# Mutating a nanobody against flagellar protein FliL

Target sequence, FliL from Gammaproteobacteria: MNLIQPHRLLSLMLRRIASYSALFFLLLSTAAFAGDDDDEEGAVANSVYVQVQPAFVTNYGGGDRLRYMKVEVTLRVLGSQGEKQVSHHMPAIKDTLLGLFALQTSASIGSSEGKEALRQQALTSVNQILEQEDKSSHLQDLLFTSFVAHR

Starting nanobody, numbered sequentially along the chain: QVQLQESGGGLVQPGGSLRLSCAASGDFFRAIAVGWYRQAPGHQRELVAVKLRYLPTIYTESVKGRFTISRDNARKMVYLQMNSLKPEDTAVYYCNAVTRGRSPEGIAYSSYWGQGTQVTVSS

The two are predicted to dock like this:
Amino acid sequence: MNLIQPHRLLSLMLRRIASYSALFFLLLSTAAFAGDDDDEEGAVANSVYVQVQPAFVTNYGGGDRLRYMKVEVTLRVLGSQGEKQVSHHMPAIKDTLLGLFALQTSASIGSSEGKEALRQQALTSVNQILEQEDKSSHLQDLLFTSFVAHR
Amino acid sequence: QVQLQESGGGLVQPGGSLRLSCAASGDFFRAIAVGWYRQAPGHQRELVAVKLRYLPTIYTESVKGRFTISRDNARKMVYLQMNSLKPEDTAVYYCNAVTRGRSPEGIAYSSYWGQGTQVTVSS
Repeated sequence: MNLIQPHRLLSLMLRRIASYSALFFLLLSTAAFAGDDDDEEGAVANSVYVQVQPAFVTNYGGGDRLRYMKVEVTLRVLGSQGEKQVSHHMPAIKDTLLGLFALQTSASIGSSEGKEALRQQALTSVNQILEQEDKSSHLQDLLFTSFVAHR
Repeated sequence: QVQLQESGGGLVQPGGSLRLSCAASGDFFRAIAVGWYRQAPGHQRELVAVKLRYLPTIYTESVKGRFTISRDNARKMVYLQMNSLKPEDTAVYYCNAVTRGRSPEGIAYSSYWGQGTQVTVSS
């Protein structure tokens, strides 16, 4: 199955969440970056975390044993504009994530590498929706804040 | 609930074409994804194509450019047009639909499958 493409780049290079937001060098307020396209950000770029609720679960196995996967997803977005953007498109985001999770197999999620590939695919897919709908995306990262899978 | 019935499989020579059909009944309009999978003897079932509601269609690499999935909501049909068939495409092909399911613990999906249709590509 080639729907998950593991990339070793970028997958979670921004894990300095608490520290960076405090110290991220008020230098980011150095004005007017023409190239970065963030004109709507007035003062300080802040990450906002939006939890996708409720969690995703696959709890419909018929038959003689329970099969399920439970995933809690959190979106890291840029500022209040990012928060508004993902909240506005949340139904499409949820359906898309659910569709991607429904494609998974024991093989595709049986390893940490497979879970990371899925996370990257989810991030790319949600960015694609936001760019298609709004021409830009304020989504910075997608996190699996809980991932439980049974076979 | 969605019920799926495949048809259109058969024996075809290499280079030939087939069109698989999948007739759906029930809550087909609620499907957030529809797709085709295949399983060759001794192999795991693998994705061939899936059409998600909000994303471009996903094809496994070996069929890109040769196969096309389509969905006709009015007729409750899913199709797989298969061109330039190769012996490696020999398998049982299964239609799949995914809907939102119900779970007290969260957002869930339900997955529905047909019984499969045999495609054999041989000289």

All structures and effects on binding described here are computed, not measured.

## Trial 1: I107F

The CDR3 mutation I107F scores far below the starting sequence and is dropped. The nanobody's Ile107 nestles against FliL's Pro54, Phe56, Lys94 and Leu98, while its backbone hydrogen-bonds to that of the target's Ala55 and Val57. Phenylalanine keeps all these partners, so the contacts do not explain the loss. One possibility is that the site fits a branched aliphatic side chain better than a larger, rigid ring.

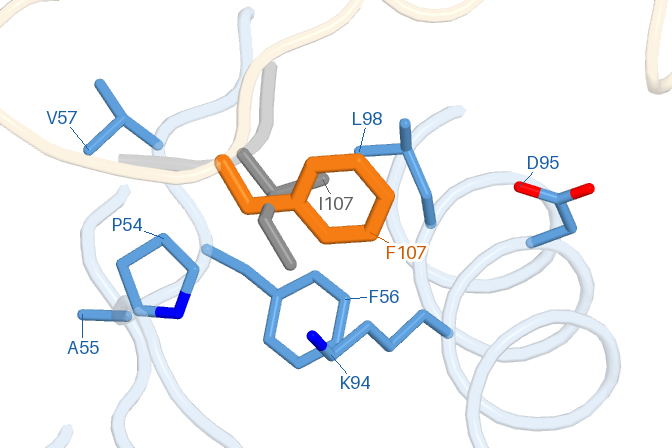
I107F, with the old side chain in gray, the new one in orange, and FliL residues including Pro54, Phe56, Lys94 and Leu98 in blue. Dashes in these pictures mark polar contacts in a single prediction; some don't hold up in repeat predictions, and the text doesn't count them.

## Trial 2: G106V

G106V comes out ahead in the prediction and becomes the parent sequence, on which further mutations are built. Gly106 in CDR3 only grazes FliL's Pro54, Ala55 and Val57, whereas valine rests against Val57, a hydrophobic strand residue. That contact may explain the gain, although the pose also shifts: the nanobody's Leu55 loses its packing against the target's Gln128, as does its Val98 against the target's Ala102.

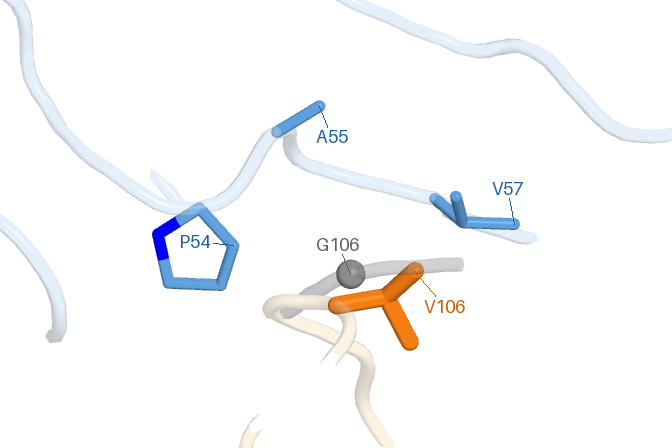
G106V beside FliL's Pro54, Ala55 and Val57.

## Trial 3: Y54I/I58T

With Y54I/I58T in CDR2, the design falls far behind the parent sequence. The nanobody's Tyr54 spans FliL's helical residues Ala92, Asp95 and Ile129, of which isoleucine retains only Ile129. Threonine at 58 gives up a faint contact with the target's Leu103, and the pose moves. Losing the broad aromatic surface seems the likelier cost, but the trial does not separate the two mutations.

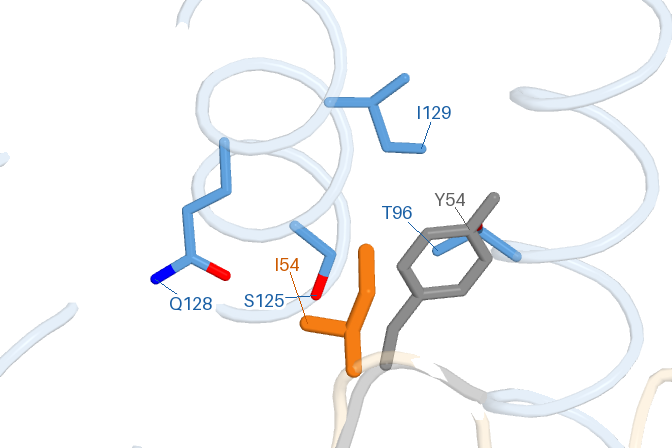
Y54I near FliL's Thr96, Ser125, Gln128 and Ile129, with the old binder laid onto the new pose.

## Trial 4: L55S/R100H

L55S/R100H scores far below the parent sequence. Leu55 in CDR2 lies against FliL's Thr96 and Ser125, which the small, polar serine hardly reaches. Arg100 in CDR3 forms a salt bridge with the target's Asp95 and leans on its Leu98; histidine, shorter and mostly neutral, offers only a hydrogen bond to Asp95. The pose shifts too, and the penalty could reflect lost packing, lost charge pairing or both.

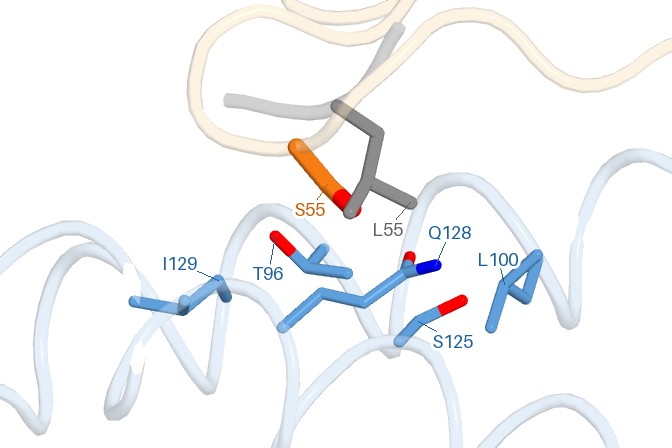
L55S among FliL's Thr96, Leu100, Ser125, Gln128 and Ile129.

## Trial 5: E105D

E105D scores about level with the parent sequence, which is retained. Glutamate and aspartate at this CDR3 position both just brush FliL's Pro54. Shortening the side chain while keeping its charge appears to disturb little.

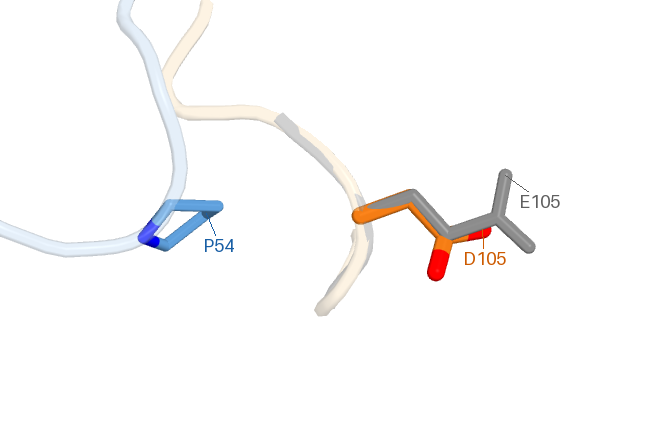
E105D next to FliL's Pro54.

## Trial 6: P56E/G101L

The pair P56E/G101L scores above the parent sequence, and both mutations are carried forward. Pro56 in CDR2 has a marginal contact with FliL's Gln128, while glutamate there finds no lasting partner. Position 101 in CDR3 has none as either glycine or leucine. The contacts leave this gain unexplained; altered loop shape or flexibility is possible, but neither mutation can be credited alone.

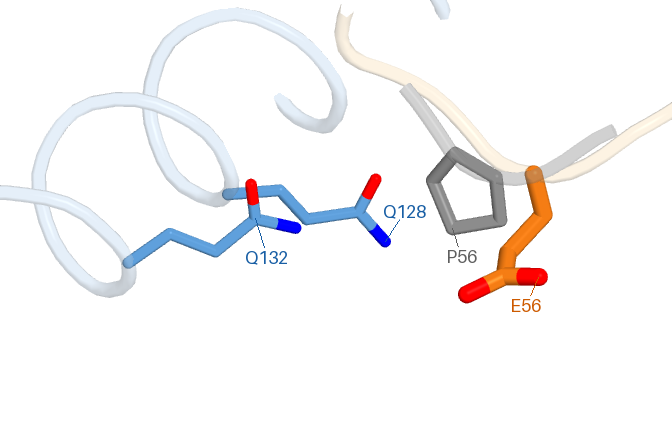
P56E with FliL's Gln128 and Gln132.

## Trial 7: L55E/I107F

L55E/I107F comes out far behind in the prediction, and the nanobody can no longer be placed reliably on FliL. I107F was already costly alone in trial 1. L55E may add to the damage by putting a carboxylate, which is expensive to remove from water, where leucine fits against the target's Thr96 and Ser125.

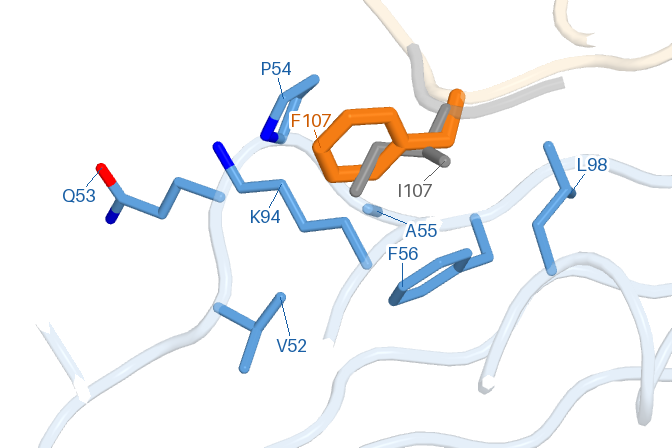
I107F with FliL residues including Pro54, Phe56, Lys94 and Leu98.

## Trial 8: A33L/T57E

A33L/T57E comes out ahead and gives the new parent sequence. Ala33 in CDR1 makes no stable contact, but the longer leucine reaches Gly99 and Leu103 on a FliL helix. Glycine's lack of a side chain leaves room on a helix surface, which leucine plausibly fills. Position 57 in CDR2 has no steady partner before or after. The new packing is thus the more visible explanation, though T57E may also contribute.

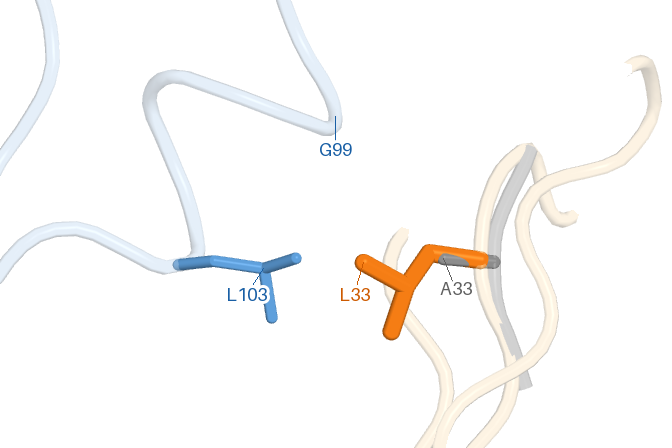
A33L beside FliL's Gly99 and Leu103.

## Trial 9: E56R/Y109R

After E56R/Y109R, the design scores far below the parent sequence, and its position on the target is uncertain. Glu56 in CDR2 has no steady contact to lose. Tyr109 in CDR3, however, lies across FliL's Thr58, Leu98 and Ala102 and hydrogen-bonds to the backbone of its Asn59. A flexible, charged arginine is probably a poor substitute on this largely nonpolar patch, although the charge reversal at 56 could matter too.

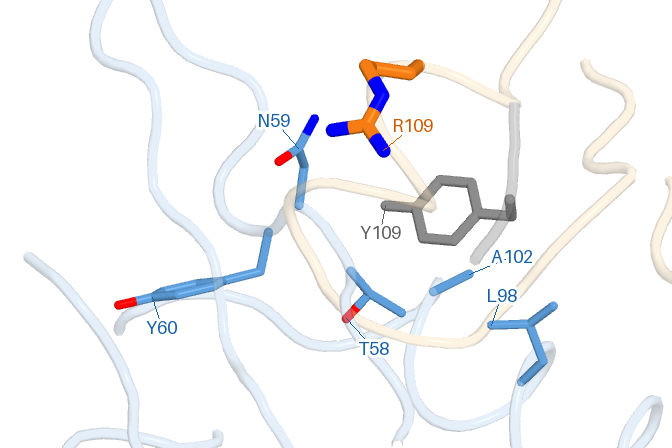
Y109R near FliL's Thr58, Asn59, Tyr60, Leu98 and Ala102, with the variant laid onto the earlier design's pose.

## Trial 10: L55I

L55I leaves the prediction essentially unchanged and is not adopted. In the parent sequence, Leu55 now contacts FliL's Thr96, Ser125 and Ile129. Isoleucine keeps Thr96 and Ser125 only, and the nanobody's Leu52 loses its packing against the target's Leu100. A hydrophobic side chain of the same size seems sufficient despite these losses.

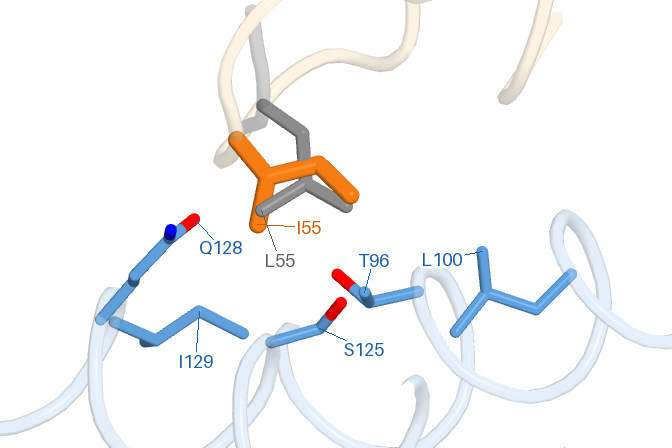
L55I among FliL's Thr96, Leu100, Ser125, Gln128 and Ile129.

## Trial 11: I58V

I58V roughly ties with the parent sequence, so Ile58 stays. Valine loses this CDR2 residue's glancing contact with FliL's Leu103, apparently at little cost. This points toward Y54I as the main problem in trial 3, without proving it, since threonine is more polar than valine.

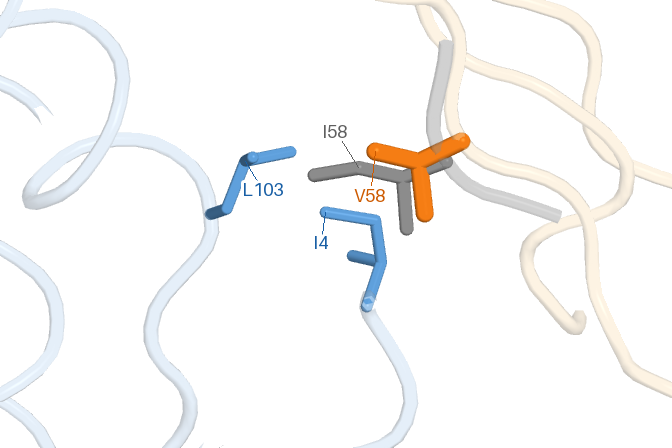
I58V with FliL's Ile4 and Leu103.

## Trial 12: L52I/E56Q

L52I/E56Q scores on a par with the parent sequence and is not carried forward. Isoleucine at CDR2 position 52 covers FliL's Gly99 and Leu100, as leucine does. Position 56 has no lasting contact as either glutamate or glutamine, and the result suggests that its negative charge is dispensable.

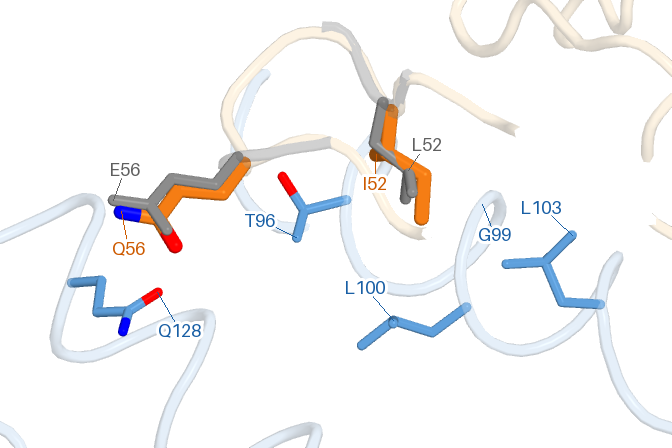
L52I/E56Q with FliL's Thr96, Gly99, Leu100, Leu103 and Gln128.

## Trial 13: E105F

E105F comes out about even, leaving the parent sequence in place. The aromatic ring only skims FliL's Pro54, just as glutamate does. Together with trial 5, this suggests that the nanobody's position 105 is peripheral, with little preference for size or charge.

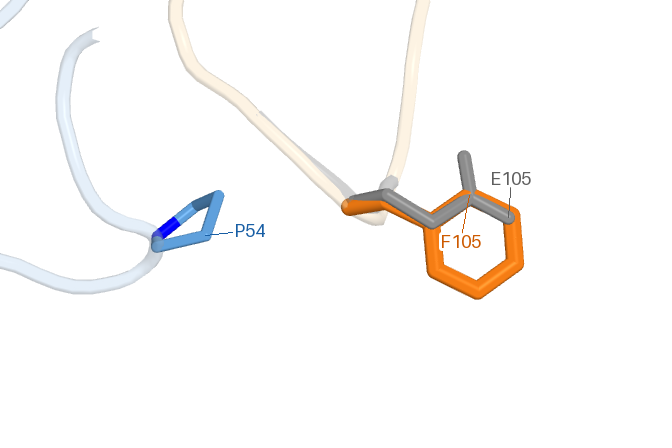
E105F next to FliL's Pro54.

## Trial 14: I32D

I32D puts the design far behind the parent sequence, with no dependable model of the complex. Ile32 in CDR1 sits against FliL's Asp95 and Leu98. Aspartate would remove hydrophobic cover from Leu98 and bring a negative charge up to Asp95, so lost packing and repulsion are both likely causes.

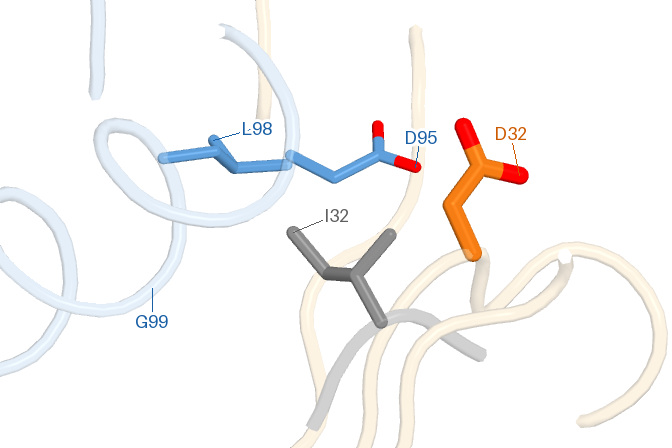
I32D beside FliL's Asp95, Leu98 and Gly99.

## Trial 15: A108L

A108L scores below the parent sequence and is discarded. Ala108 in CDR3 makes only light contact with FliL's Val57 and Leu98, and leucine does no more. The contacts give no clear reason for the decline, though extra bulk between the nanobody's Ile107 and Tyr109 might strain the loop.

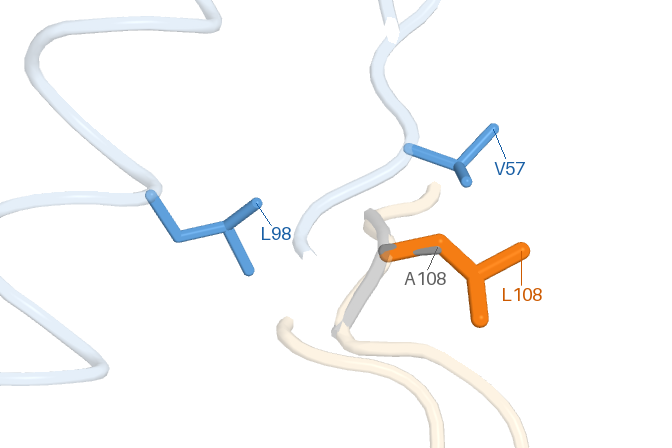
A108L near FliL's Val57 and Leu98.

## The final design

The best design is the parent sequence from trial 8, carrying A33L/P56E/T57E/G101L/G106V. It scores far above the starting nanobody, and its interface is predicted with confidence.

Final sequence: QVQLQESGGGLVQPGGSLRLSCAASGDFFRAILVGWYRQAPGHQRELVAVKLRYLEEIYTESVKGRFTISRDNARKMVYLQMNSLKPEDTAVYYCNAVTRLRSPEVIAYSSYWGQGTQVTVSS

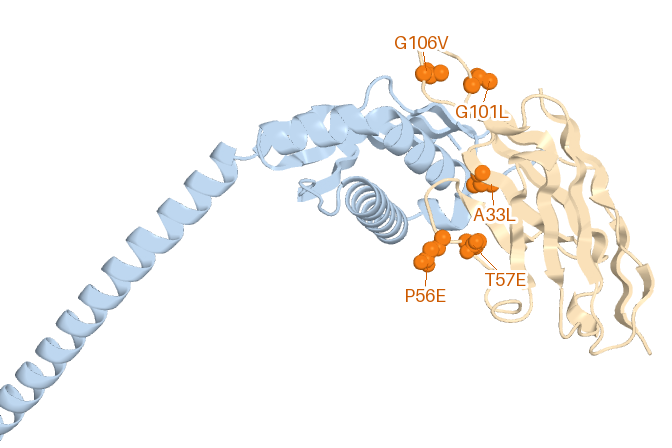
The final complex, with FliL in pale blue, the nanobody in pale orange and the side chains that differ from the start as orange spheres.

## What FliL wants from a binder

The predictions favor hydrophobic cover along FliL's helical surface. The nanobody's Ile32, Leu33, Val50 and Leu52 together cover the target's Leu98, Gly99, Leu100 and Leu103. Nearby, an aromatic Tyr54 and a leucine or isoleucine at nanobody position 55 suit the patch formed by FliL's Ala92, Thr96, Ser125 and Ile129. The target's Asp95 appears best served by positive partners, here the salt bridges from the nanobody's Arg53 and Arg100.

Along FliL's strand, the favored CDR3 has valine at 106, isoleucine at 107 with its backbone paired to the target's, a small residue at 108, and tyrosine at 109 for both packing and hydrogen bonding. Nanobody positions 56, 58 and 105 appear more tolerant.

The clearest things to avoid in the binder are aspartate at 32, phenylalanine at 107 and, less severely, leucine at 108. Paired mutations also argue, with less certainty, against giving up the ring at 54, making 55 polar or charged, or replacing Arg100 or Tyr109.